User: What chemical problem does this site pose for a binder? The target is an addiction module antitoxin from Gammaproteobacteria, and the binder is a nanobody. Both are numbered sequentially along the chains shown.
Target sequence: MIVRYSDAFKRQLKRLSRRYRRIRSDVQPLLDQLCDGATPGDRIQVRGHVLYKVRVKNSDATRGKSGGYRIIYYLQTESERLLVAIYSKSDQGDIPHEILLEIIEQDD
Starting nanobody sequence: QVQLQESGGGLVQAGGSLRLSCAASGITSNSYFVAWYRQTPGKQRERIAIIVLGVYSLYVDSVKGRFTISRDDAKNTMYLQMNSLIPEDTAVYYCNLLLVRDGVETEFWGRGTQVTVSS

Computed backbone of the complex, before any changes:
């Protein structure tokens, strides 16, 4: 299984890592699951494209605060997964589904 | 109440540059998306730039590489840097803010600022 990273995902991961030092270890279990061919998370279907939204624990978050990471990935082919977006729920509301498609379409 | 006010429009020669500003007030949530739209007479408003994920921006093809959207959260201000302007960029430019709260989307608009590009 091939896991690819969009430019949007890479930039946001870099930004979040300045504030949340454990973000990469928090995300690693998801990456392992995707590499193994699992499709965790809630399915999103928009205009014939299949995306998933996964909630990932933020181990840097304070007790009692809602939030965690949200990660969007896209089933590009049977053997390819594209990480589309990552954000903290405490920092940002959910991305409209049409905008997620625009991120995919404009990814270089 | 959220209010948006654009500034920085005007008349500019083709090949020139302008920087539009949008001052925002009344924002009480961090769950929002900021965008610039433009409209020429007789056509629908077109979203030309949007900031997603705080640091990632999307553009329509006609402005990509020439326009840059940005924001300064400390000043609650967003910007559109417009370079290499052409007469086809002549339009009213609108600042847009989309709040997403509990699954409900609410849009706010500025009054618009005219940009006129002379050949």
């Amino acid at each position: 299984m091939i896991v690819r990273y969009s430019d949007a995902f890479k930039r946001q991961l870099k930004r979040l890592s300045r504030r949340y030092r454990r973000i990469r270890s928090d995300v690693q279990p998801l990456l392992d699951q995707l590499c193994d061919g699992a499709t965790p998370g809630d399915r999103i279907q928009v205009r014939g494209h299949v995306l998933y939204k996964v909630r990932v624990k933020n181990s840097d978050a304070t007790r009692g605060k809602s939030g965690g990471y949200r990660i969007i990935y896209y089933l590009q082919t049977e053997s390819e997964r594209l990480l589309v977006a990552i954000y903290s729920k405490s920092d940002q509301g959910d991305i409209p589904h049409e905008i997620l498609l625009e991120i995919i379409e404009q990814d270089d | 109440q959220v209010q948006l006010q654009e500034s920085g429009g005007g008349l500019v020669q083709a090949g020139g540059s302008l920087r539009l500003s949008c001052a925002a007030s009344g924002i009480t949530s961090n769950s929002y998306f900021v965008a610039w739209y433009r409209q020429t007479p007789g056509k629908q408003r077109e979203r030309i730039a949007i900031i997603v994920l705080g640091v990632y921006s999307l553009y329509v093809d006609s402005v990509k590489g020439r326009f840059t959207i940005s924001r300064d959260d400390a000043k609650n201000t967003m910007y559109l840097q417009m370079n290499s302007l052409i007469p086809e960029d002549t339009a009213v430019y609108y600042c847009n803010l989309l709040l997403v709260r509990d699954g409900v989307e609410t849009e706010f608009w500025g009054r618009g600022t005219q940009v006129t590009v002379s050949s």

Advisor: The site mixes oily and charged surface. The target's I95, P96, I99 and I103 offer nonpolar contact, but R11, R15, D7 and E102 sit close by, and a polar loop runs from S90 to D94. A binder has to cover the oily part without stranding charges. Initially, the nanobody does this mostly with CDR2: V52, L53, V55, Y56 and L58 lie against the target, while F33 in CDR1 meets Q92, I95 and P96. Framework R47 forms a salt bridge with the target's E102. All structures and binding effects discussed here are computed predictions, not measurements.

User: Round one changes two loops at once: L53Y in CDR2 and V100R in CDR3. What happens?

Advisor: Predicted binding is plainly reduced, so the start remains the running best. L53 touches the target's Q12, A85, Y87 and I95, and its backbone hydrogen-bonds to Q12. Y53 loses that bond and A85, though its side chain reaches Q92 and hydrogen-bonds to the backbone of G93 and I95. R100 makes only slight contact with the loop from G93 to P96. Perhaps a larger, more polar side chain suits the nonpolar surface around A85 less well, but the pair leaves the blame unassigned.

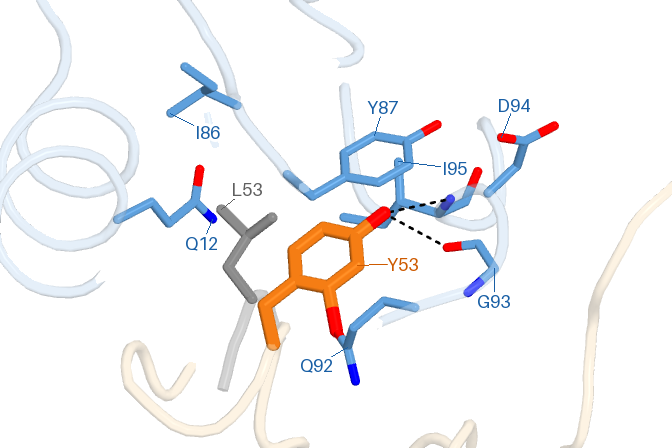
L53Y in close-up, with the old side chain gray, the new one orange and target residues including Q12, Y87, G93 and I95 in blue. Here and below, any dashes link polar atoms that lie close in one sampled model; the text counts only contacts that most of the models share.

User: Next is I50E, a single substitution at the start of CDR2. Does a negative charge work there?

Advisor: No: predicted binding is greatly reduced, and the substitution is dropped. I50 lightly touches the target's I99. The model gives no dependable placement for E50, so its new contacts can't be read. A likely reason is that a charged side chain is a poor neighbor for nonpolar I99.

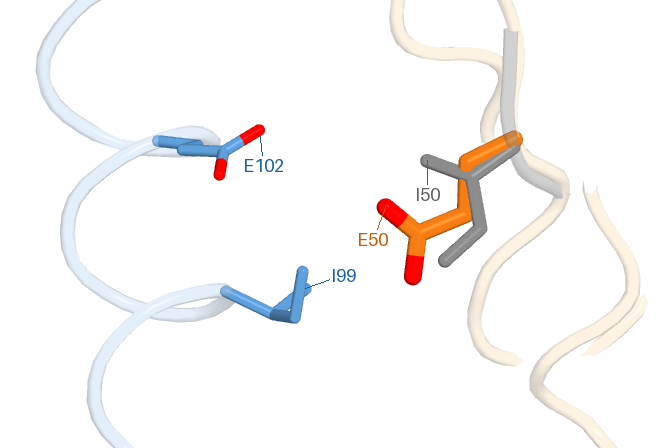
I50E laid onto the earlier design's pose, near the target's I99 and E102.

User: And L58V, which trims a CDR2 side chain while keeping it oily?

Advisor: Predicted binding is again greatly reduced, so L58 stays. L58 rests against the target's E102, I103 and Q106. V58 has no reliably modelled contacts to compare, but its smaller side chain probably fills that space less well.

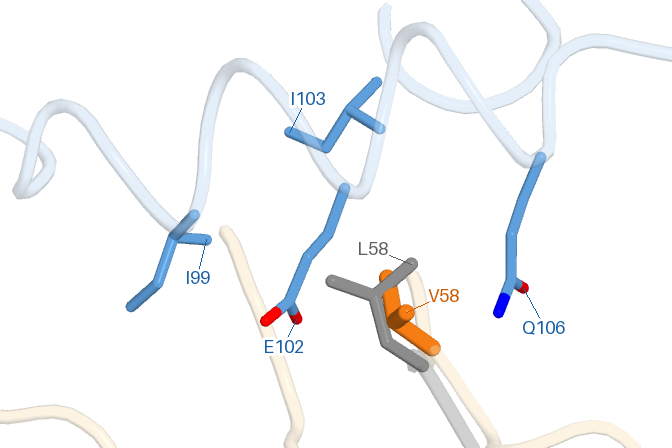
L58V beside the target's I99, E102, I103 and Q106.

User: The following round pairs G54N in CDR2 with L99R in CDR3. How does the pair fare?

Advisor: Predicted binding is improved, and both substitutions enter the running best. The contacts don't explain why. N54 grazes the target's R15 and Q92 much as G54 does, and neither L99 nor R99 has a lasting contact. Nearby, the binder's S31 now rests on Q92. The gain belongs to the pair, since neither change is tested alone.

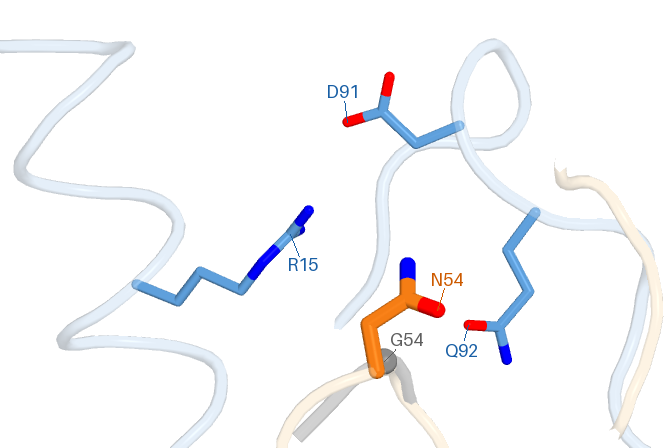
G54N near the target's R15, D91 and Q92.

User: Back to position 50, this time with I50P. Can proline replace isoleucine?

Advisor: Predicted binding is greatly reduced, so the running best keeps I50. Its light touch on the target's I99 has no dependable counterpart in the P50 model. Proline is nonpolar, so polarity alone can't account for the loss, and the contacts offer no further explanation.

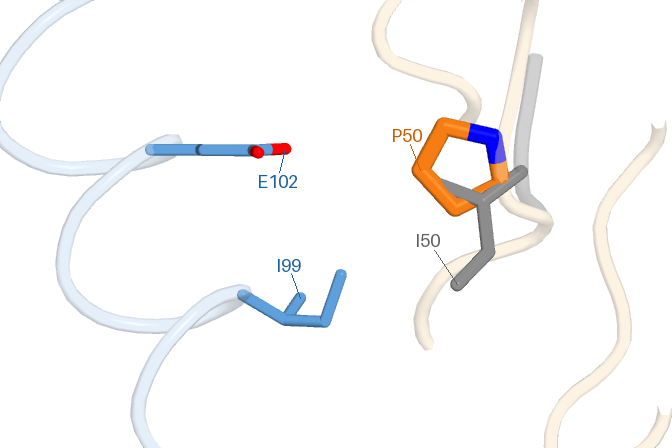
I50P beside the target's I99 and E102.

User: What does R101D do, reversing a charge in CDR3?

Advisor: Predicted binding is improved, and D101 joins the running best. Neither R101 nor D101 has a lasting contact with the target, so the benefit isn't a visible new bond. Elsewhere, the binder's F33 gains contact with the target's G93 and D94, while S31 loses its packing against Q92. Those shifts accompany the gain but don't prove its cause.

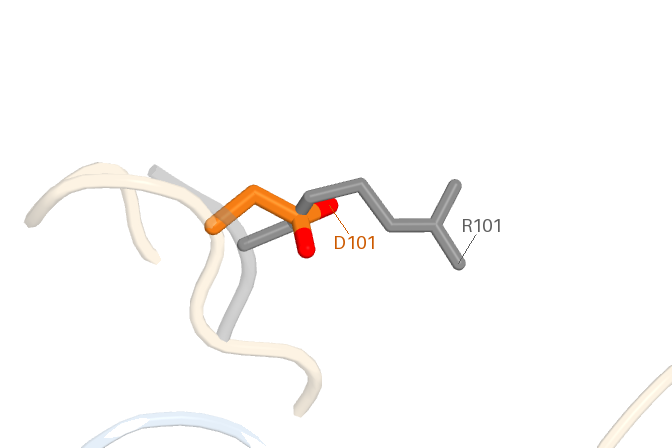
R101D, with no target residue close enough to be drawn.

User: Now S31K in CDR1 comes together with L58F in CDR2. Do they help?

Advisor: Predicted binding is greatly reduced, and neither is carried forward. S31 only grazes the target's D91, Q92 and G93, whereas the K31 side chain hydrogen-bonds to the backbone of K89 and lies against S90 and Q92. F58 still meets E102, I103 and Q106, as L58 does. Other contacts slip, though: F33 leaves G93, V55 leaves R11 and Y56 leaves D7. The bulk of F58 may disturb the fit, but this pair can't settle that.

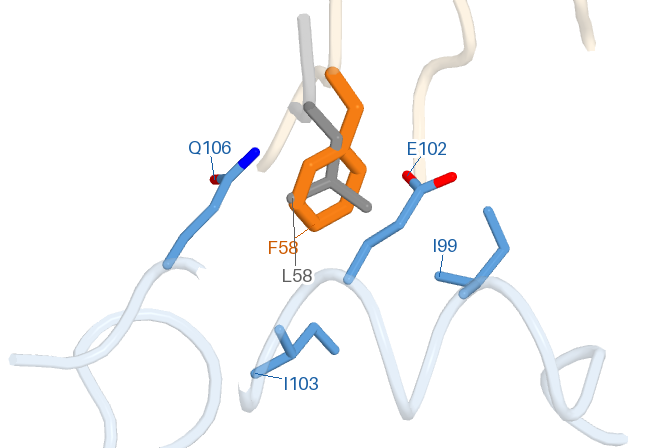
L58F against the target's I99, E102, I103 and Q106.

User: Another pair follows: F33V in CDR1 and Y56S in CDR2. What if both aromatic rings go?

Advisor: Predicted binding is greatly reduced, so both rings stay in the running best. F33 covers the target's G93, D94, I95 and P96, but V33 merely grazes P96. Y56 lies against D7, A8 and I103, while S56 has only slight contact with A8, R11 and Q12. R99 also moves near K89, another positive charge. Losing two broad side chains plausibly leaves too little contact, though their separate costs are unknown.

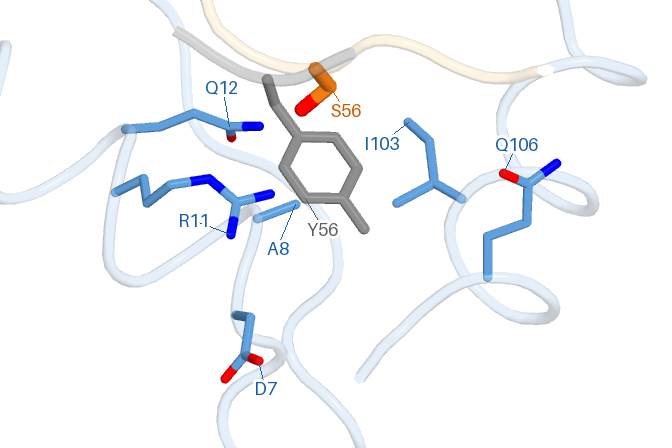
Y56S near the target's D7, A8, R11, Q12 and I103.

User: Then S31K is tried alone. How does lysine do at this CDR1 position?

Advisor: Predicted binding is essentially unchanged, and the running best keeps S31. K31 again trades light contact with D91, Q92 and G93 for packing on the target's S90 and Q92, plus a side-chain hydrogen bond to the backbone of K89. Those extra contacts bring no predicted gain. Because this comes from the same parent as the earlier S31K and L58F pair, it points to L58F as the main source of that pair's loss.

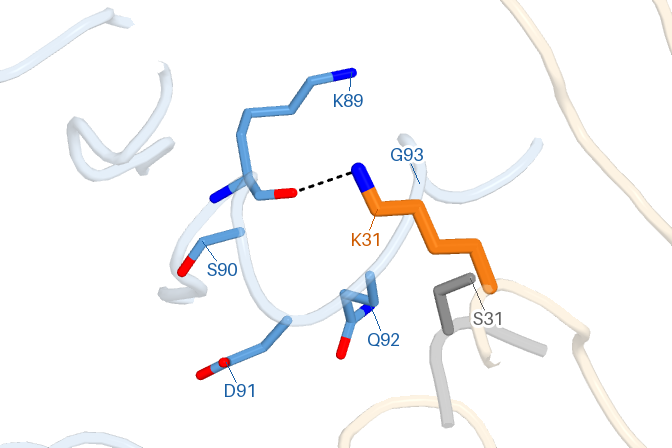
S31K by the target's K89, S90, D91, Q92 and G93.

User: What about V55N, which puts a polar side chain in CDR2 near the target's arginines?

Advisor: Predicted binding is improved, and N55 is carried forward. Yet its own contact shrinks: V55 packs against the target's R11 and R15, while N55 only grazes R15. The neighboring N54 gains a backbone hydrogen bond to Q12, and V100 loses P96. That new bond may help offset the lost packing, but the contacts don't settle the matter.

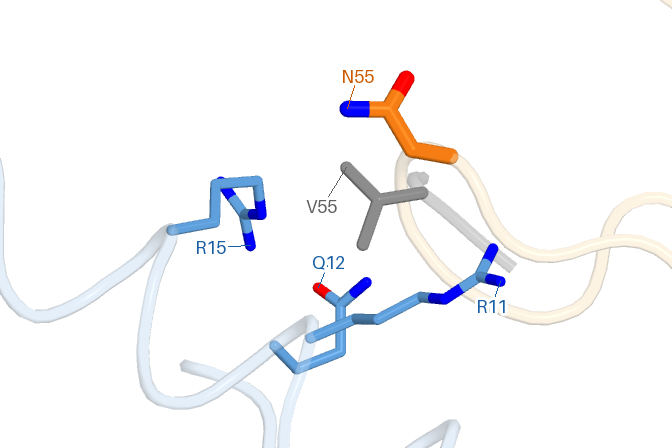
V55N beside the target's R11, Q12 and R15.

User: Position 50 returns with I50V, a much milder change. Is valine close enough?

Advisor: Predicted binding is greatly reduced, so I50 remains. V50 keeps the same light touch on the target's I99, and V52 even gains contact with I95. The listed contacts therefore don't explain the loss. Valine's smaller size may matter, but that is only an inference.

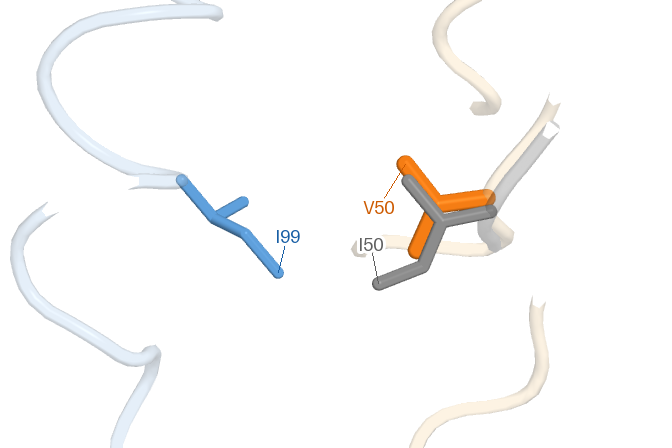
I50V next to the target's I99.

User: The next round changes neighbors in CDR2: N54L and N55V. What does this oilier pair do?

Advisor: Predicted binding is improved, and the running best now carries L54 and V55. N54 packs on the target's R15; L54 instead meets Q12 and D91, keeping the backbone hydrogen bond to Q12. V55 regains packing on R11 and R15, and its backbone adds another hydrogen bond to Q12. Nonpolar side chains can rest along the carbon-rich parts of long polar ones, which may help here. The pair earns the gain jointly: V55 is back, but now beside L54.

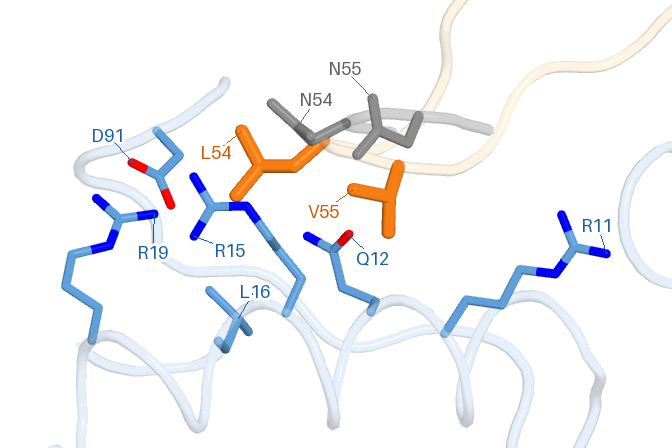
N54L and N55V near the target's R11, Q12, R15 and D91.

User: Would more polarity help in the same loop, with V52Q and L54N together?

Advisor: Predicted binding is greatly reduced, so V52 and L54 stay. V52 touches I99 and I103, and its backbone hydrogen-bonds to Q92. Q52 turns to Q12 and Q92, with hydrogen bonds to both, but abandons the two isoleucines. N54 loses L54's contacts with Q12 and D91, and F33 loses G93 and D94. Polar bonds probably don't repay the lost nonpolar contact, though the two substitutions can't be separated.

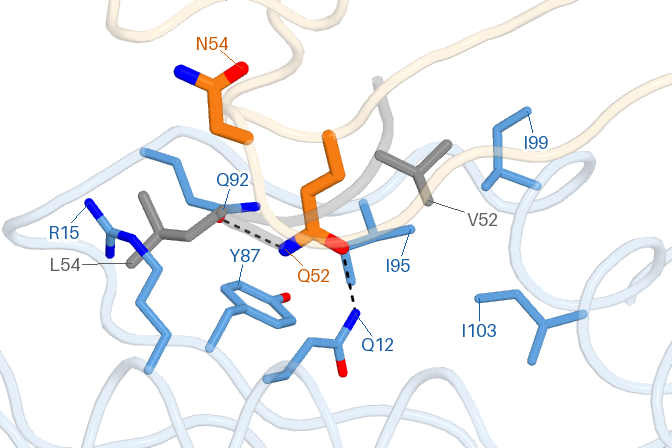
V52Q and L54N around the target's Q12, Q92, I99 and I103.

User: Y56A isolates a change at position 56. How much does the ring matter?

Advisor: A great deal: predicted binding is greatly reduced, and Y56 stays in the running best. Y56 rests on the target's D7 and A8; A56 keeps only A8. V100 also loses P96. The small alanine probably leaves much of the ring's space unfilled.

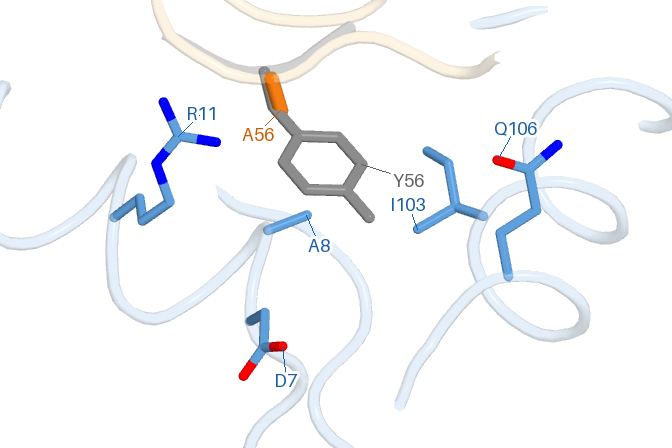
Y56A near the target's D7, A8, R11 and I103.

User: And F33I, which swaps the CDR1 ring for a branched oily side chain?

Advisor: Predicted binding is plainly reduced, so F33 is retained. It spans the target's G93, D94, I95 and P96, whereas I33 keeps only P96. The backbone bonds from V52 to Q92 and from L54 to Q12 also disappear, although L53 gains one to Q12. The likely lesson is that nonpolar character alone doesn't replace the ring's broad coverage.

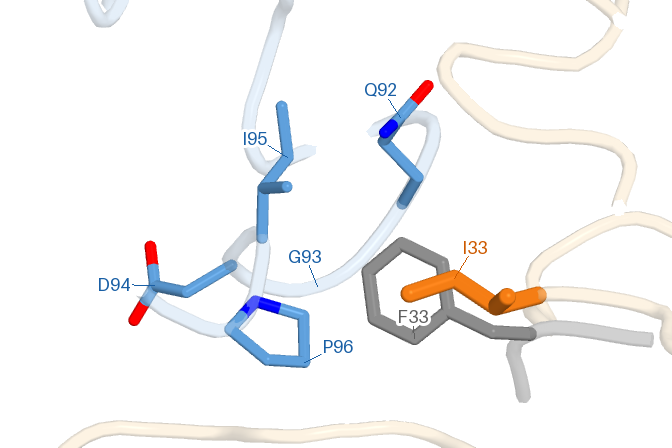
F33I facing the target's Q92, G93, D94, I95 and P96.

User: F33H keeps a ring but makes it more polar; it arrives with L54Q in CDR2. What follows?

Advisor: Predicted binding is greatly reduced, and neither is carried forward. The H33 side chain hydrogen-bonds to the backbone of D94 and still touches I95 and P96, but loses F33's packing on G93 and D94. Q54 bonds to and packs on R15, giving up L54's contacts with Q12 and D91. Backbone bonds from V52 to Q92 and from V55 to Q12 are lost too. Added polarity may be a poor exchange for nonpolar coverage here, but the pair hides each share.

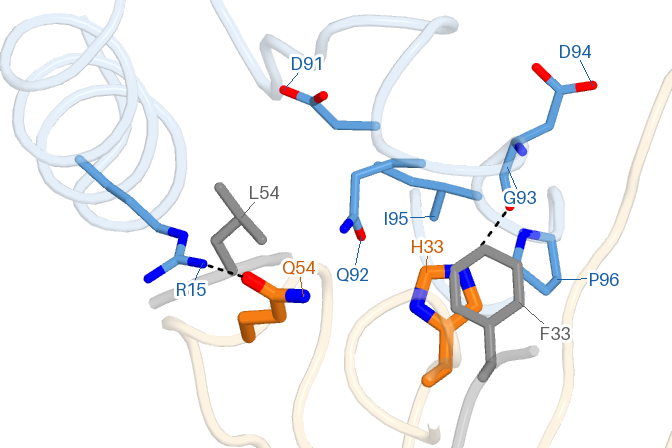
F33H and L54Q near the target's R15, D91, D94, I95 and P96.

User: If alanine is small at position 56, what about the larger ring in Y56W?

Advisor: Predicted binding is greatly reduced, so the running best keeps Y56. W56 holds the target's D7 and A8 and adds R11. Meanwhile V52 loses I103, and the backbone bonds from L54 and V55 to Q12 vanish. The extra bulk probably disturbs the neighboring fit despite the added contact.

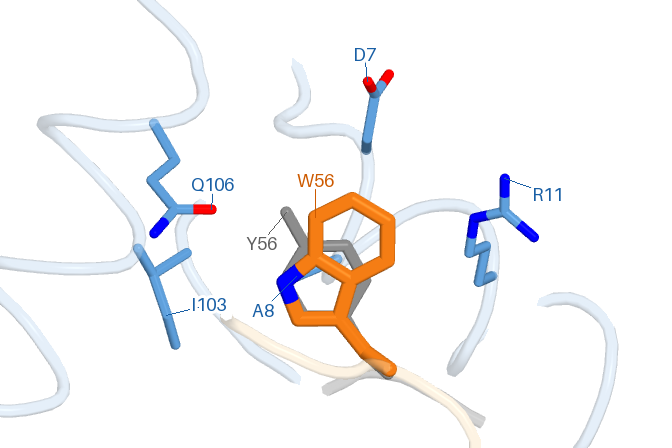
Y56W by the target's D7, A8, R11 and I103.

User: Next, S31G in CDR1 is combined with D101R in CDR3. Does this pair hold up?

Advisor: Predicted binding is plainly reduced, and both are dropped. G31 still grazes the loop around the target's Q92 and G93, and R101, like D101, has no lasting contact. The backbone bonds from L54 and V55 to Q12 are lost. The result agrees with the earlier gain from R101D, but S31G could contribute as well.

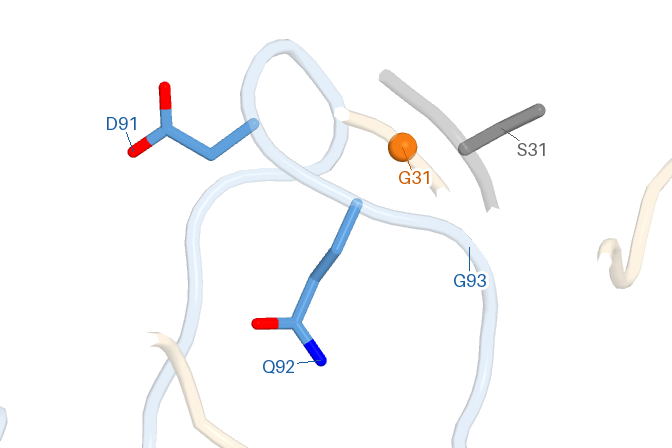
S31G near the target's D91, Q92 and G93.

User: L58F now appears by itself. Can phenylalanine work without the CDR1 change?

Advisor: Predicted binding is greatly reduced, so L58 stays. F58 keeps all three contacts, E102, I103 and Q106, and Y56 gains R11. But the backbone bonds from V55 to Q12 and from Y59 to Q106 are lost. The larger ring probably fits at the cost of its surroundings.

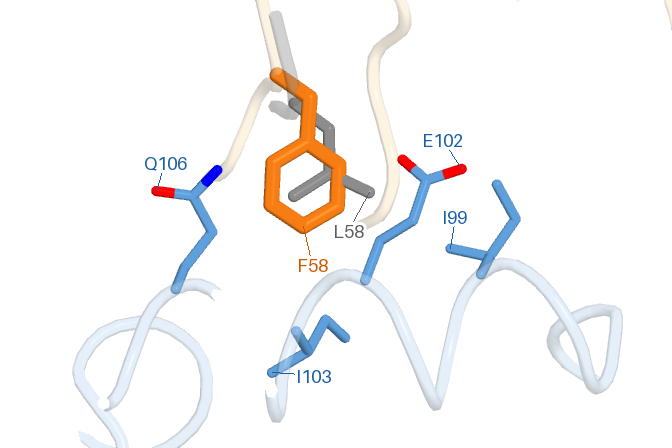
L58F alongside the target's I99, E102, I103 and Q106.

User: Which design is the overall best, and what does this target want from a binder?

Advisor: The best is the running best set by N54L and N55V. Compared with the start, it carries G54L, L99R and R101D, and its predicted binding is greatly improved.
Final nanobody sequence: QVQLQESGGGLVQAGGSLRLSCAASGITSNSYFVAWYRQTPGKQRERIAIIVLLVYSLYVDSVKGRFTISRDDAKNTMYLQMNSLIPEDTAVYYCNLLRVDDGVETEFWGRGTQVTVSS

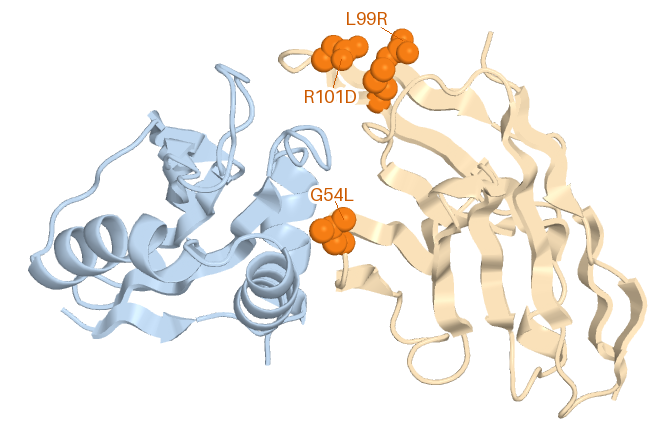
The whole final complex, with the target pale blue, the binder pale orange and the side chains that differ from the start shown as orange spheres.

The predictions favor a closely fitted, mostly nonpolar CDR2. Position 58 wants leucine: valine and phenylalanine both fail there. Position 56 wants tyrosine, since alanine and tryptophan each cost heavily. Position 50 favors isoleucine over glutamate, proline or valine, even though its visible contact is slight.

In CDR1, F33 should keep its broad aromatic cover over the target's G93 to P96; isoleucine alone is worse, and the valine and histidine trials agree but include other changes. V52 and L53 also look best left nonpolar, with the same caution about paired substitutions. L54 and V55 work well together beside the target's Q12, R11 and R15, though N55 helps in an earlier setting, so their value depends on context.

Keep the salt bridge from R47 to the target's E102 and the backbone bond from Y59 to Q106 as sensible anchors, although neither residue is itself varied. D101 is favored over arginine without a contact to explain it, while R99 has support only as part of a pair. Above all, avoid trading fit for contact count: K31 adds contacts without a predicted gain, and W56 adds one at a heavy predicted loss.